Designing a small binder against a DUF4352 domain

The site on this DUF4352 domain-containing protein from Streptomyces posed a problem of mixed chemistry. Exposed hydrophobic side chains lay among charged residues, polar residues and open backbone groups, mostly on loops. A binder had to cover the hydrophobic parts without leaving the polar ones short of partners. All structures and effects on binding described here were predicted, and none of the binders was made or assayed.

Target sequence: MKPPEPAVQTGVTIAATKTAFKPGILHDGGVFTSVQVTVTNNGDEKISINPLYFAITDTDESRHTAKLGEDKSQMDTTDLAPGENITGVITGEGSFTPKYVTYIDGLFGADVRGNVS

Starting binder, 94 residues: GRRFFLRYFEEVKRIAQRILSERRIPTRVEFDILKEDMRKFASEFLNKDDQNEFDNLLKIAEDLYNKNEPLAAAFFHKLLKKFLKLIREYRKSQ

Predicted starting complex, target first:
Amino acid sequence: MKPPEPAVQTGVTIAATKTAFKPGILHDGGVFTSVQVTVTNNGDEKISINPLYFAITDTDESRHTAKLGEDKSQMDTTDLAPGENITGVITGEGSFTPKYVTYIDGLFGADVRGNVS
Amino acid sequence: GRRFFLRYFEEVKRIAQRILSERRIPTRVEFDILKEDMRKFASEFLNKDDQNEFDNLLKIAEDLYNKNEPLAAAFFHKLLKKFLKLIREYRKSQ
């Protein structure tokens, strides 16, 4: 009954938790929903991290693309070497209940998903 | 010092306003100038956390610009609008 380990064939795992929207320096009104996302590179090659490589699917199965320049803790743009992880916030416009986060620009062309807890 | 910096930003402010009014992507020269001047403004007038946040946003803007991404113009315009707002707000505090 234990959940399986993250899918090792992709080499990338996603952990996600709903978090409060914390307005950053560019924020100028509006409603946003934020998810804290940790990406772990368990593969043997470097991967590219950019907040635009993520989308949030809500409980109504609607997909929200990442909105840049809103949350103070927005995911950084960087490379992630094998064995490294990074944590940052992905934000969607509007008020919704996030269900899972997808890392869209995977090295093998497959999307990597993490359920939001 | 600071008064001299404000006069310097007046010239760069005009470049930003032109790009916004024309609703266009900056040229490479314009982008480099604005990036450097936004960094200088942030270092002089923003606290350390806001400086770090602003630096990250500039890194993202440059990445989008270098990749010719469709969102590059919109994101850079958002940065320019905030930059102009901050200059205006700082002046009002004088």

The starting binder faced the target with helices 3 and 4. Edits always refer to binder residues, and each candidate was built from the running best and compared with it.

Candidate 1. K82R/K85Q was expected to leave affinity about the same. R82 kept the lysine's hydrogen bond to the backbone of target I25 and its packing on target L26, but no longer packed on I25. Position 85 made no lasting contact with either side chain. The starting design remained the running best.

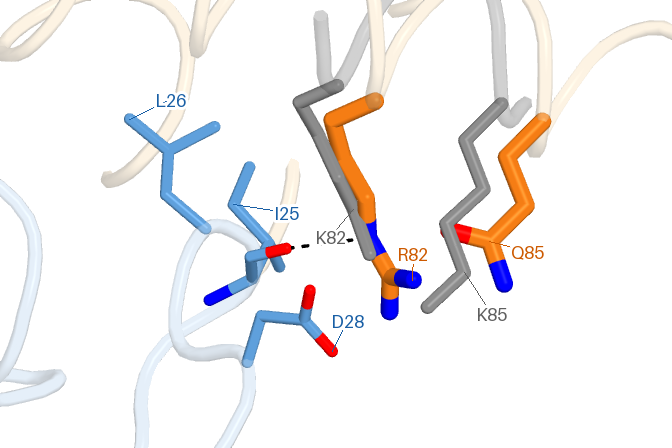
K82R/K85Q near target I25, L26 and D28, with old side chains in gray, new ones in orange and target residues in blue. The close-ups each come from a single predicted structure, whose polar contacts are dashed; the discussion ignores those that don't recur across predictions.

Candidate 2. L46I/L64I made no appreciable difference to expected affinity and was set aside. Loop residue 46 lost a faint contact with target I25, while I64 lay against target L52 as the leucine had. Binder K78 gained a hydrogen bond to the backbone of target L26, and binder K82 stopped packing on target I25.

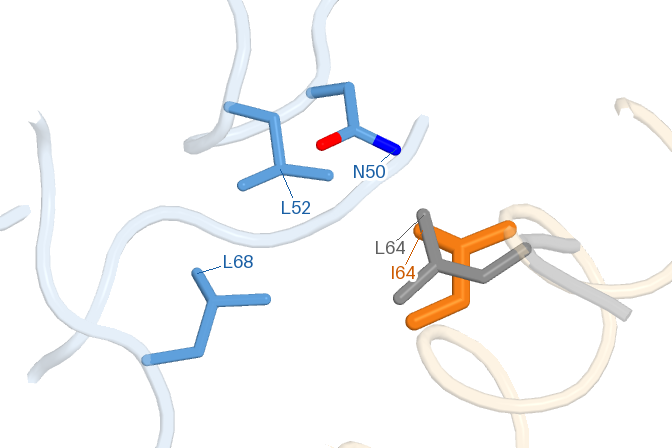
L64I with target N50, L52 and L68.

Candidate 3. With E69F, expected affinity stayed level. The loop glutamate had no consistent contact, whereas the phenylalanine rested on target L52. This added hydrophobic contact was not enough to displace the running best.

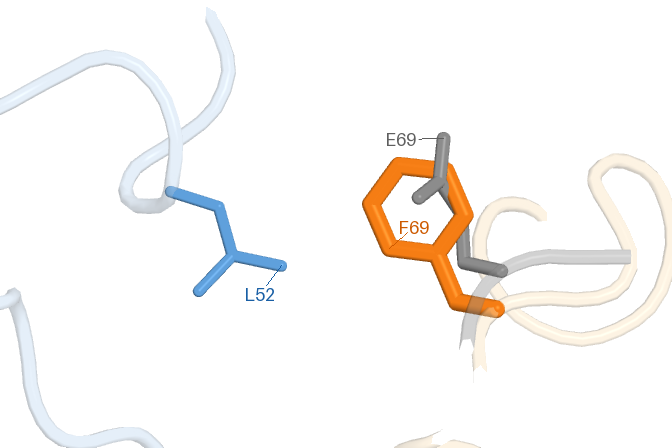
E69F beside target L52.

Candidate 4. E53D/L64F/K78E was expected to reduce affinity sharply and was rejected. No reliable binding pose emerged, so the new contacts could not be assessed. Binder E53 had hydrogen-bonded to the backbone of target I25 and paired with target K72, and the shorter aspartate may have fallen short of them. K78E placed a negative charge where the lysine had paired with target E70. Neither these edits nor the bulkier F64 could be blamed individually.

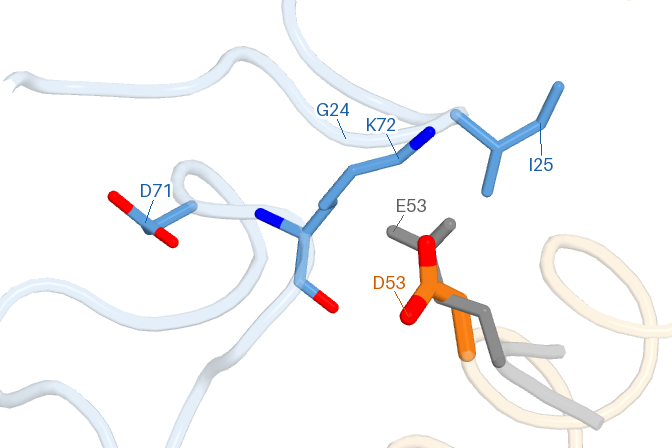
E53D with target G24, I25, D71 and K72.

Candidate 5. L64F/L86Y was expected to have little effect on affinity and was not kept. F64 reached target L68 as well as L52, and Y86 grazed target I25, where the leucine had made no steady contact. Binder D63 gained a hydrogen bond to target T77, but binder N56 and I60 lost their packing on target D76 and P51, respectively. The larger side chains apparently traded one set of contacts for another.

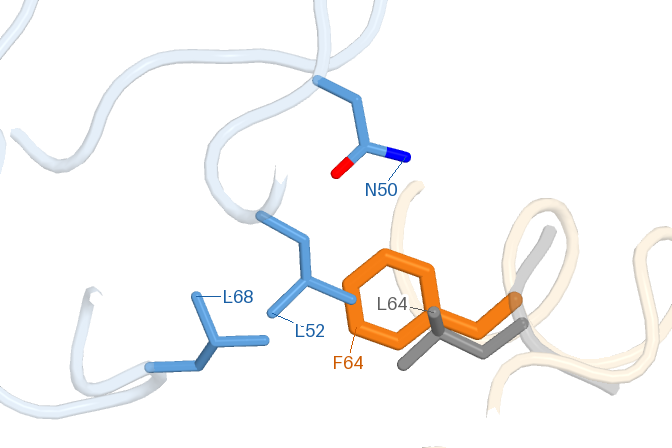
L64F among target N50, L52 and L68.

Candidate 6. Expected affinity was essentially unchanged by N56L/F75H/K82Y, which was also dropped. L56 still lay on target D76, but H75 only brushed target L68 and G69, where the phenylalanine had packed on L68. Y82 covered target I25 and L26 without the lysine's backbone hydrogen bond. New hydrogen bonds from binder D63 to target T77 and from binder K78 to the target L68 backbone may have offset this and other losses.

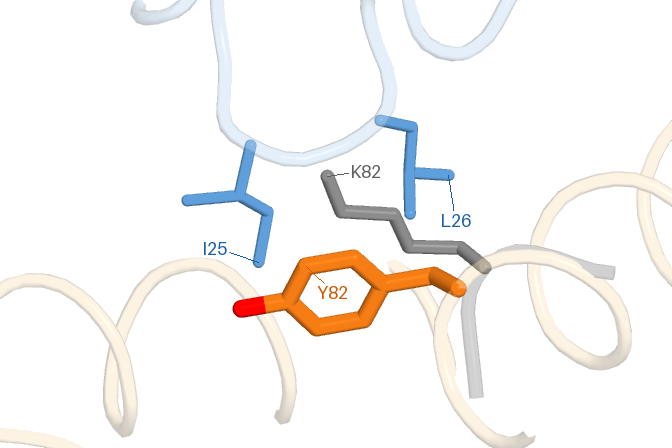
K82Y next to target I25 and L26.

Candidate 7. D63L was expected neither to enhance nor to reduce affinity noticeably. The leucine replaced a hydrogen bond to target N50 with packing on target N50 and L52. Binder I60 lost contact with target T77, and binder K67 lost its hydrogen bond to target Y53. The exchange appeared roughly even, and the aspartate stayed.

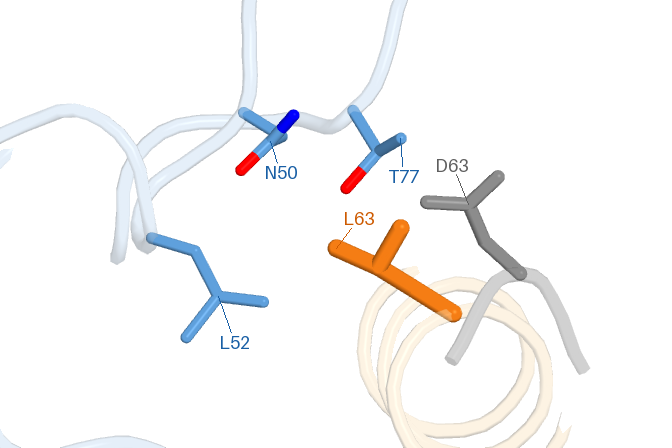
D63L with target N50, L52 and T77.

Candidate 8. K78M/L79M left expected affinity close to that of the running best and was not adopted. M78 lay on target G69, giving up the lysine's packing on target L26 and its salt bridge with target E70. M79 made only marginal contact with target L26, on which the leucine had packed. That salt bridge therefore seemed dispensable in this setting.

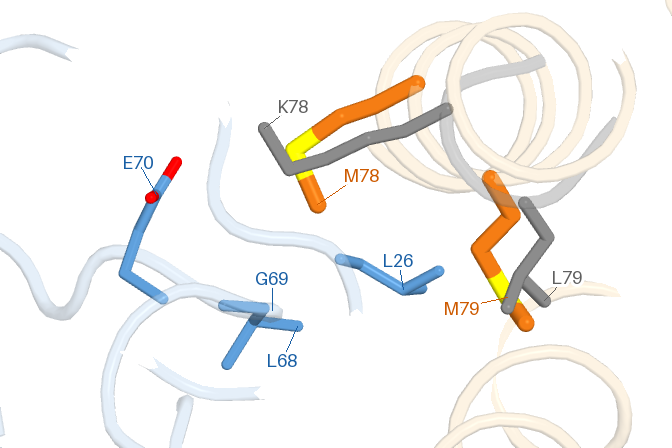
K78M/L79M near target L26, L68, G69 and E70.

Candidate 9. I60T was expected to enhance affinity and became the running best. The isoleucine in helix 3 had packed on target P51 and T77. The threonine instead hydrogen-bonded to T77, and binder D63 also came to rest on that residue. Threonine is branched like isoleucine but is smaller and carries a hydroxyl, which probably suited this partly polar patch.

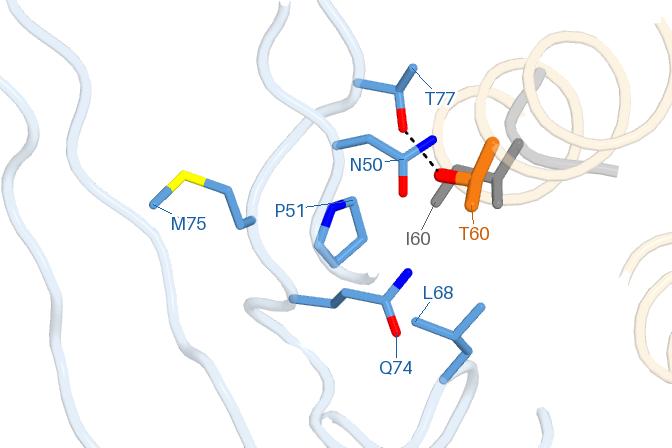
I60T surrounded by target N50, P51, L68, Q74, M75 and T77.

Candidate 10. A further gain in affinity was expected from E69F/L71E/F75L, and all three edits were carried forward. E69 had touched target L52 in the running best, but F69 made no steady contact here. E71 packed on target L52 as the leucine had, and L75 kept the phenylalanine's contact with target L68 while losing that with L26. Binder K59 gained a hydrogen bond to the backbone of target T77. These contacts did not clearly explain the gain or single out an edit.

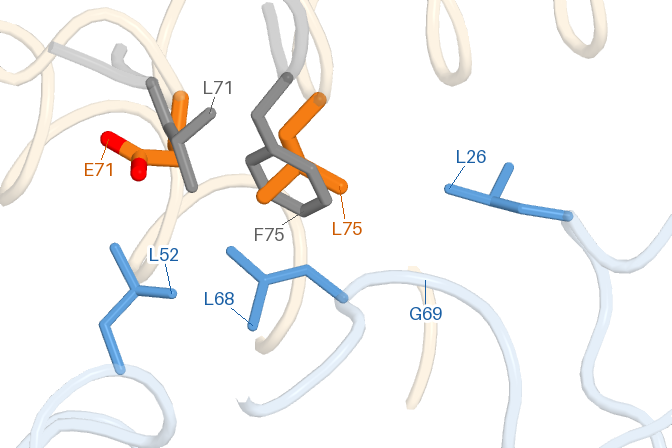
F75L/L71E with target L26, L52, L68 and G69.

Candidate 11. K82R alone was expected to leave affinity where it stood. As in candidate 1, the arginine preserved the hydrogen bond to the target I25 backbone and the contact with L26, while losing the packing on I25. Either long, basic side chain seemed adequate, and the lysine was retained.

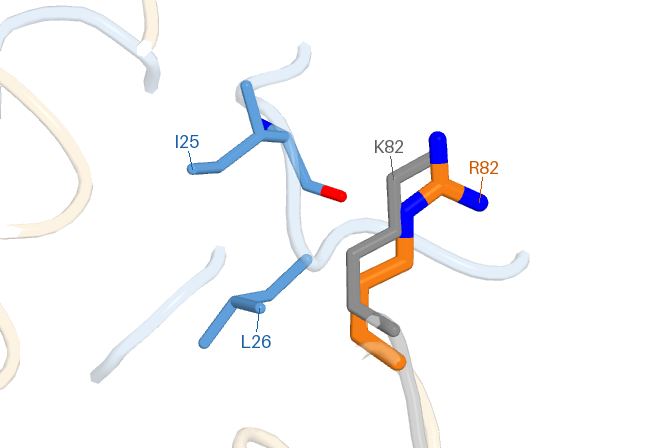
K82R beside target I25 and L26.

Candidate 12. No real change in affinity was expected from L79I. The isoleucine only skimmed target L26, and binder K59 lost its hydrogen bond to the target T77 backbone. Close packing from position 79 appeared to matter little, and the running best stood.

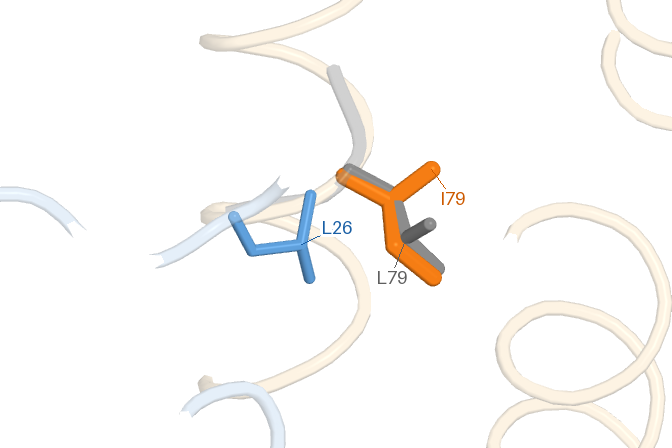
L79I next to target L26.

Candidate 13. K78W was expected to reduce affinity and was discarded. The lysine had packed on target L26, hydrogen-bonded to the target L68 backbone and paired with target E70, whereas the tryptophan merely lay against E70. Binder K59 and K82 also lost their backbone hydrogen bonds, and binder L57 left target I25. Because methionine had been tolerated in candidate 8, the bulky, rigid ring was a likelier cause than the missing charge alone.

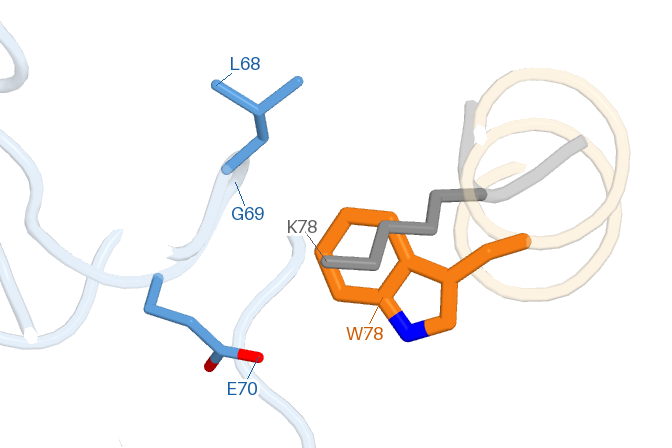
K78W near target L68, G69 and E70, with the old binder superposed on the new pose.

Candidate 14. For D50E/E71R/L79F, a large reduction in affinity was expected, and it was rejected. E50 still touched target I25 but lost the salt bridge with target K72. R71 stayed on target L52 and hydrogen-bonded to the target A66 backbone, but brought its positive charge close to target K67. F79 remained on target L26, while binder K78 and K82 lost their backbone hydrogen bonds. The broken ion pair and the repulsion were plausible causes, though neither was isolated.

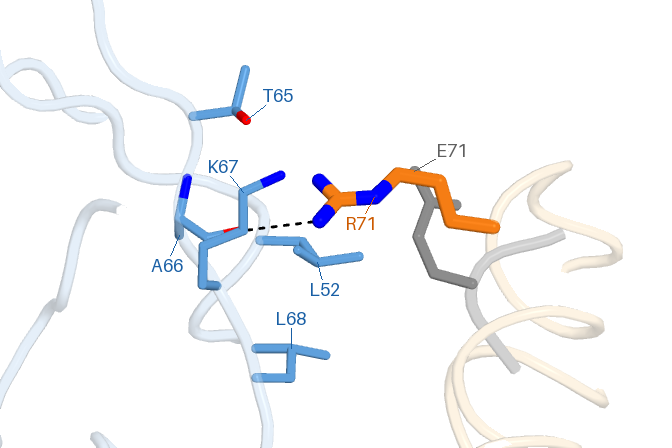
E71R with target L52, T65, A66, K67 and L68.

Candidate 15. E53M/L79M was expected to have about the same affinity as the running best and was not retained. M53 kept the packing on target G24, I25 and K72 without the glutamate's hydrogen bond or salt bridge, and M79 again had only slight contact with target L26. This suggested that length and packing mattered more than charge at position 53, consistent with a possible role for the short aspartate in candidate 4.

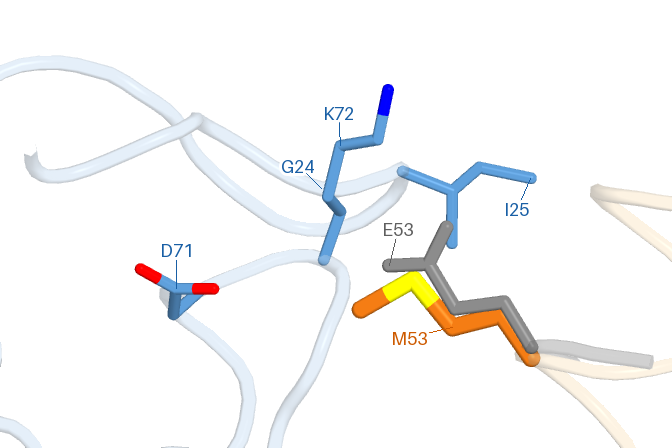
E53M among target G24, I25, D71 and K72.

Candidate 16. L57N/L79I was expected to enhance affinity and became the running best. L57 had packed on target I25 and L26, whereas N57 kept the L26 contact and hydrogen-bonded to target Q74. I79 only grazed target L26. Binder K78 moved its backbone hydrogen bond from target L68 to L26, and binder L64 reached target N50. Since L79I alone had been neutral, the asparagine probably supplied the gain, although it was never tried without I79.

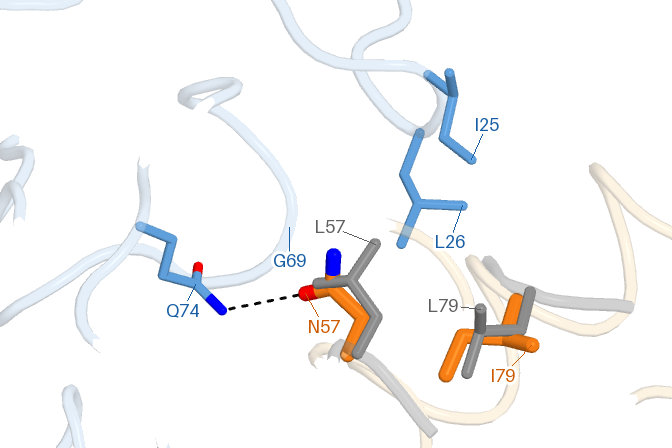
L57N/L79I with target I25, L26, G69 and Q74.

Candidate 17. Affinity was expected to fall with L64F/F69V, and the edits were dropped. F64 added target L68 to the leucine's contacts with N50 and L52. F69 had packed on target L52 and Y53 in the running best, but the smaller valine held neither. Losing that cover was the likelier cause, as F64 had been tolerated in candidate 5, though on a different background.

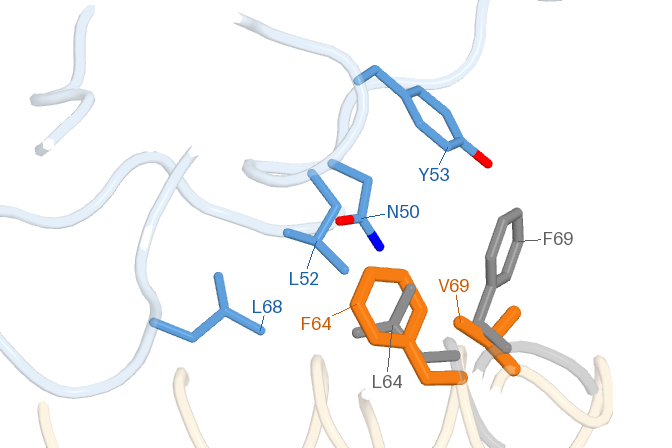
L64F/F69V near target N50, L52, Y53 and L68.

The best design overall was candidate 16, which carried L57N/I60T/E69F/L71E/F75L/L79I and was expected to have much higher affinity than the starting binder.

Final sequence: GRRFFLRYFEEVKRIAQRILSERRIPTRVEFDILKEDMRKFASEFLNKDDQNEFDNNLKTAEDLYNKNFPEAAALFHKILKKFLKLIREYRKSQ

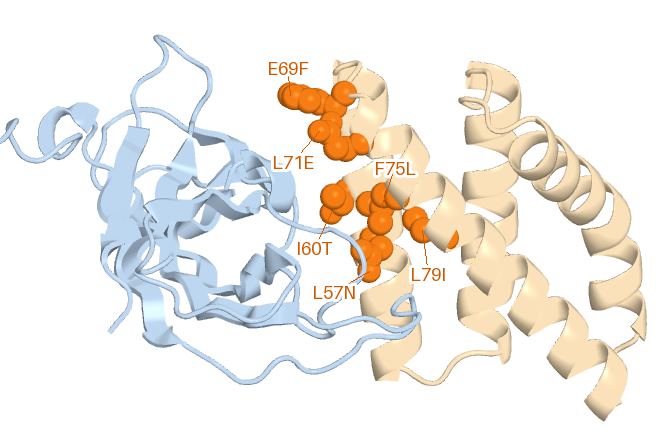
The final complex, with the target in pale blue, the binder in pale orange and side chains that differ from the start as orange spheres.

The predictions favored a binder that covered the target's hydrophobic side chains and offered small hydrogen-bonding groups to the polar residues between them. The clearest case was T60 opposite target T77, followed by N57 opposite target Q74. Around target I25 and L26, the interface rested on binder F54 and on long side chains at 53, 78 and 82, with D50 and E53 pairing with target K72. Around target L52, Y53 and L68, it used leucines at 64 and 75, an aromatic ring at 69 and glutamate at 71, although their separate contributions were unresolved.

Extra hydrophobic contact alone brought no predicted benefit, and tryptophan at 78 was unfavorable. On the weaker evidence of combined edits, the predictions also argued against shortening residue 53 or 69, lengthening D50, and placing like charges together, whether an acid at 78 near target E70 or a base at 71 near target K67.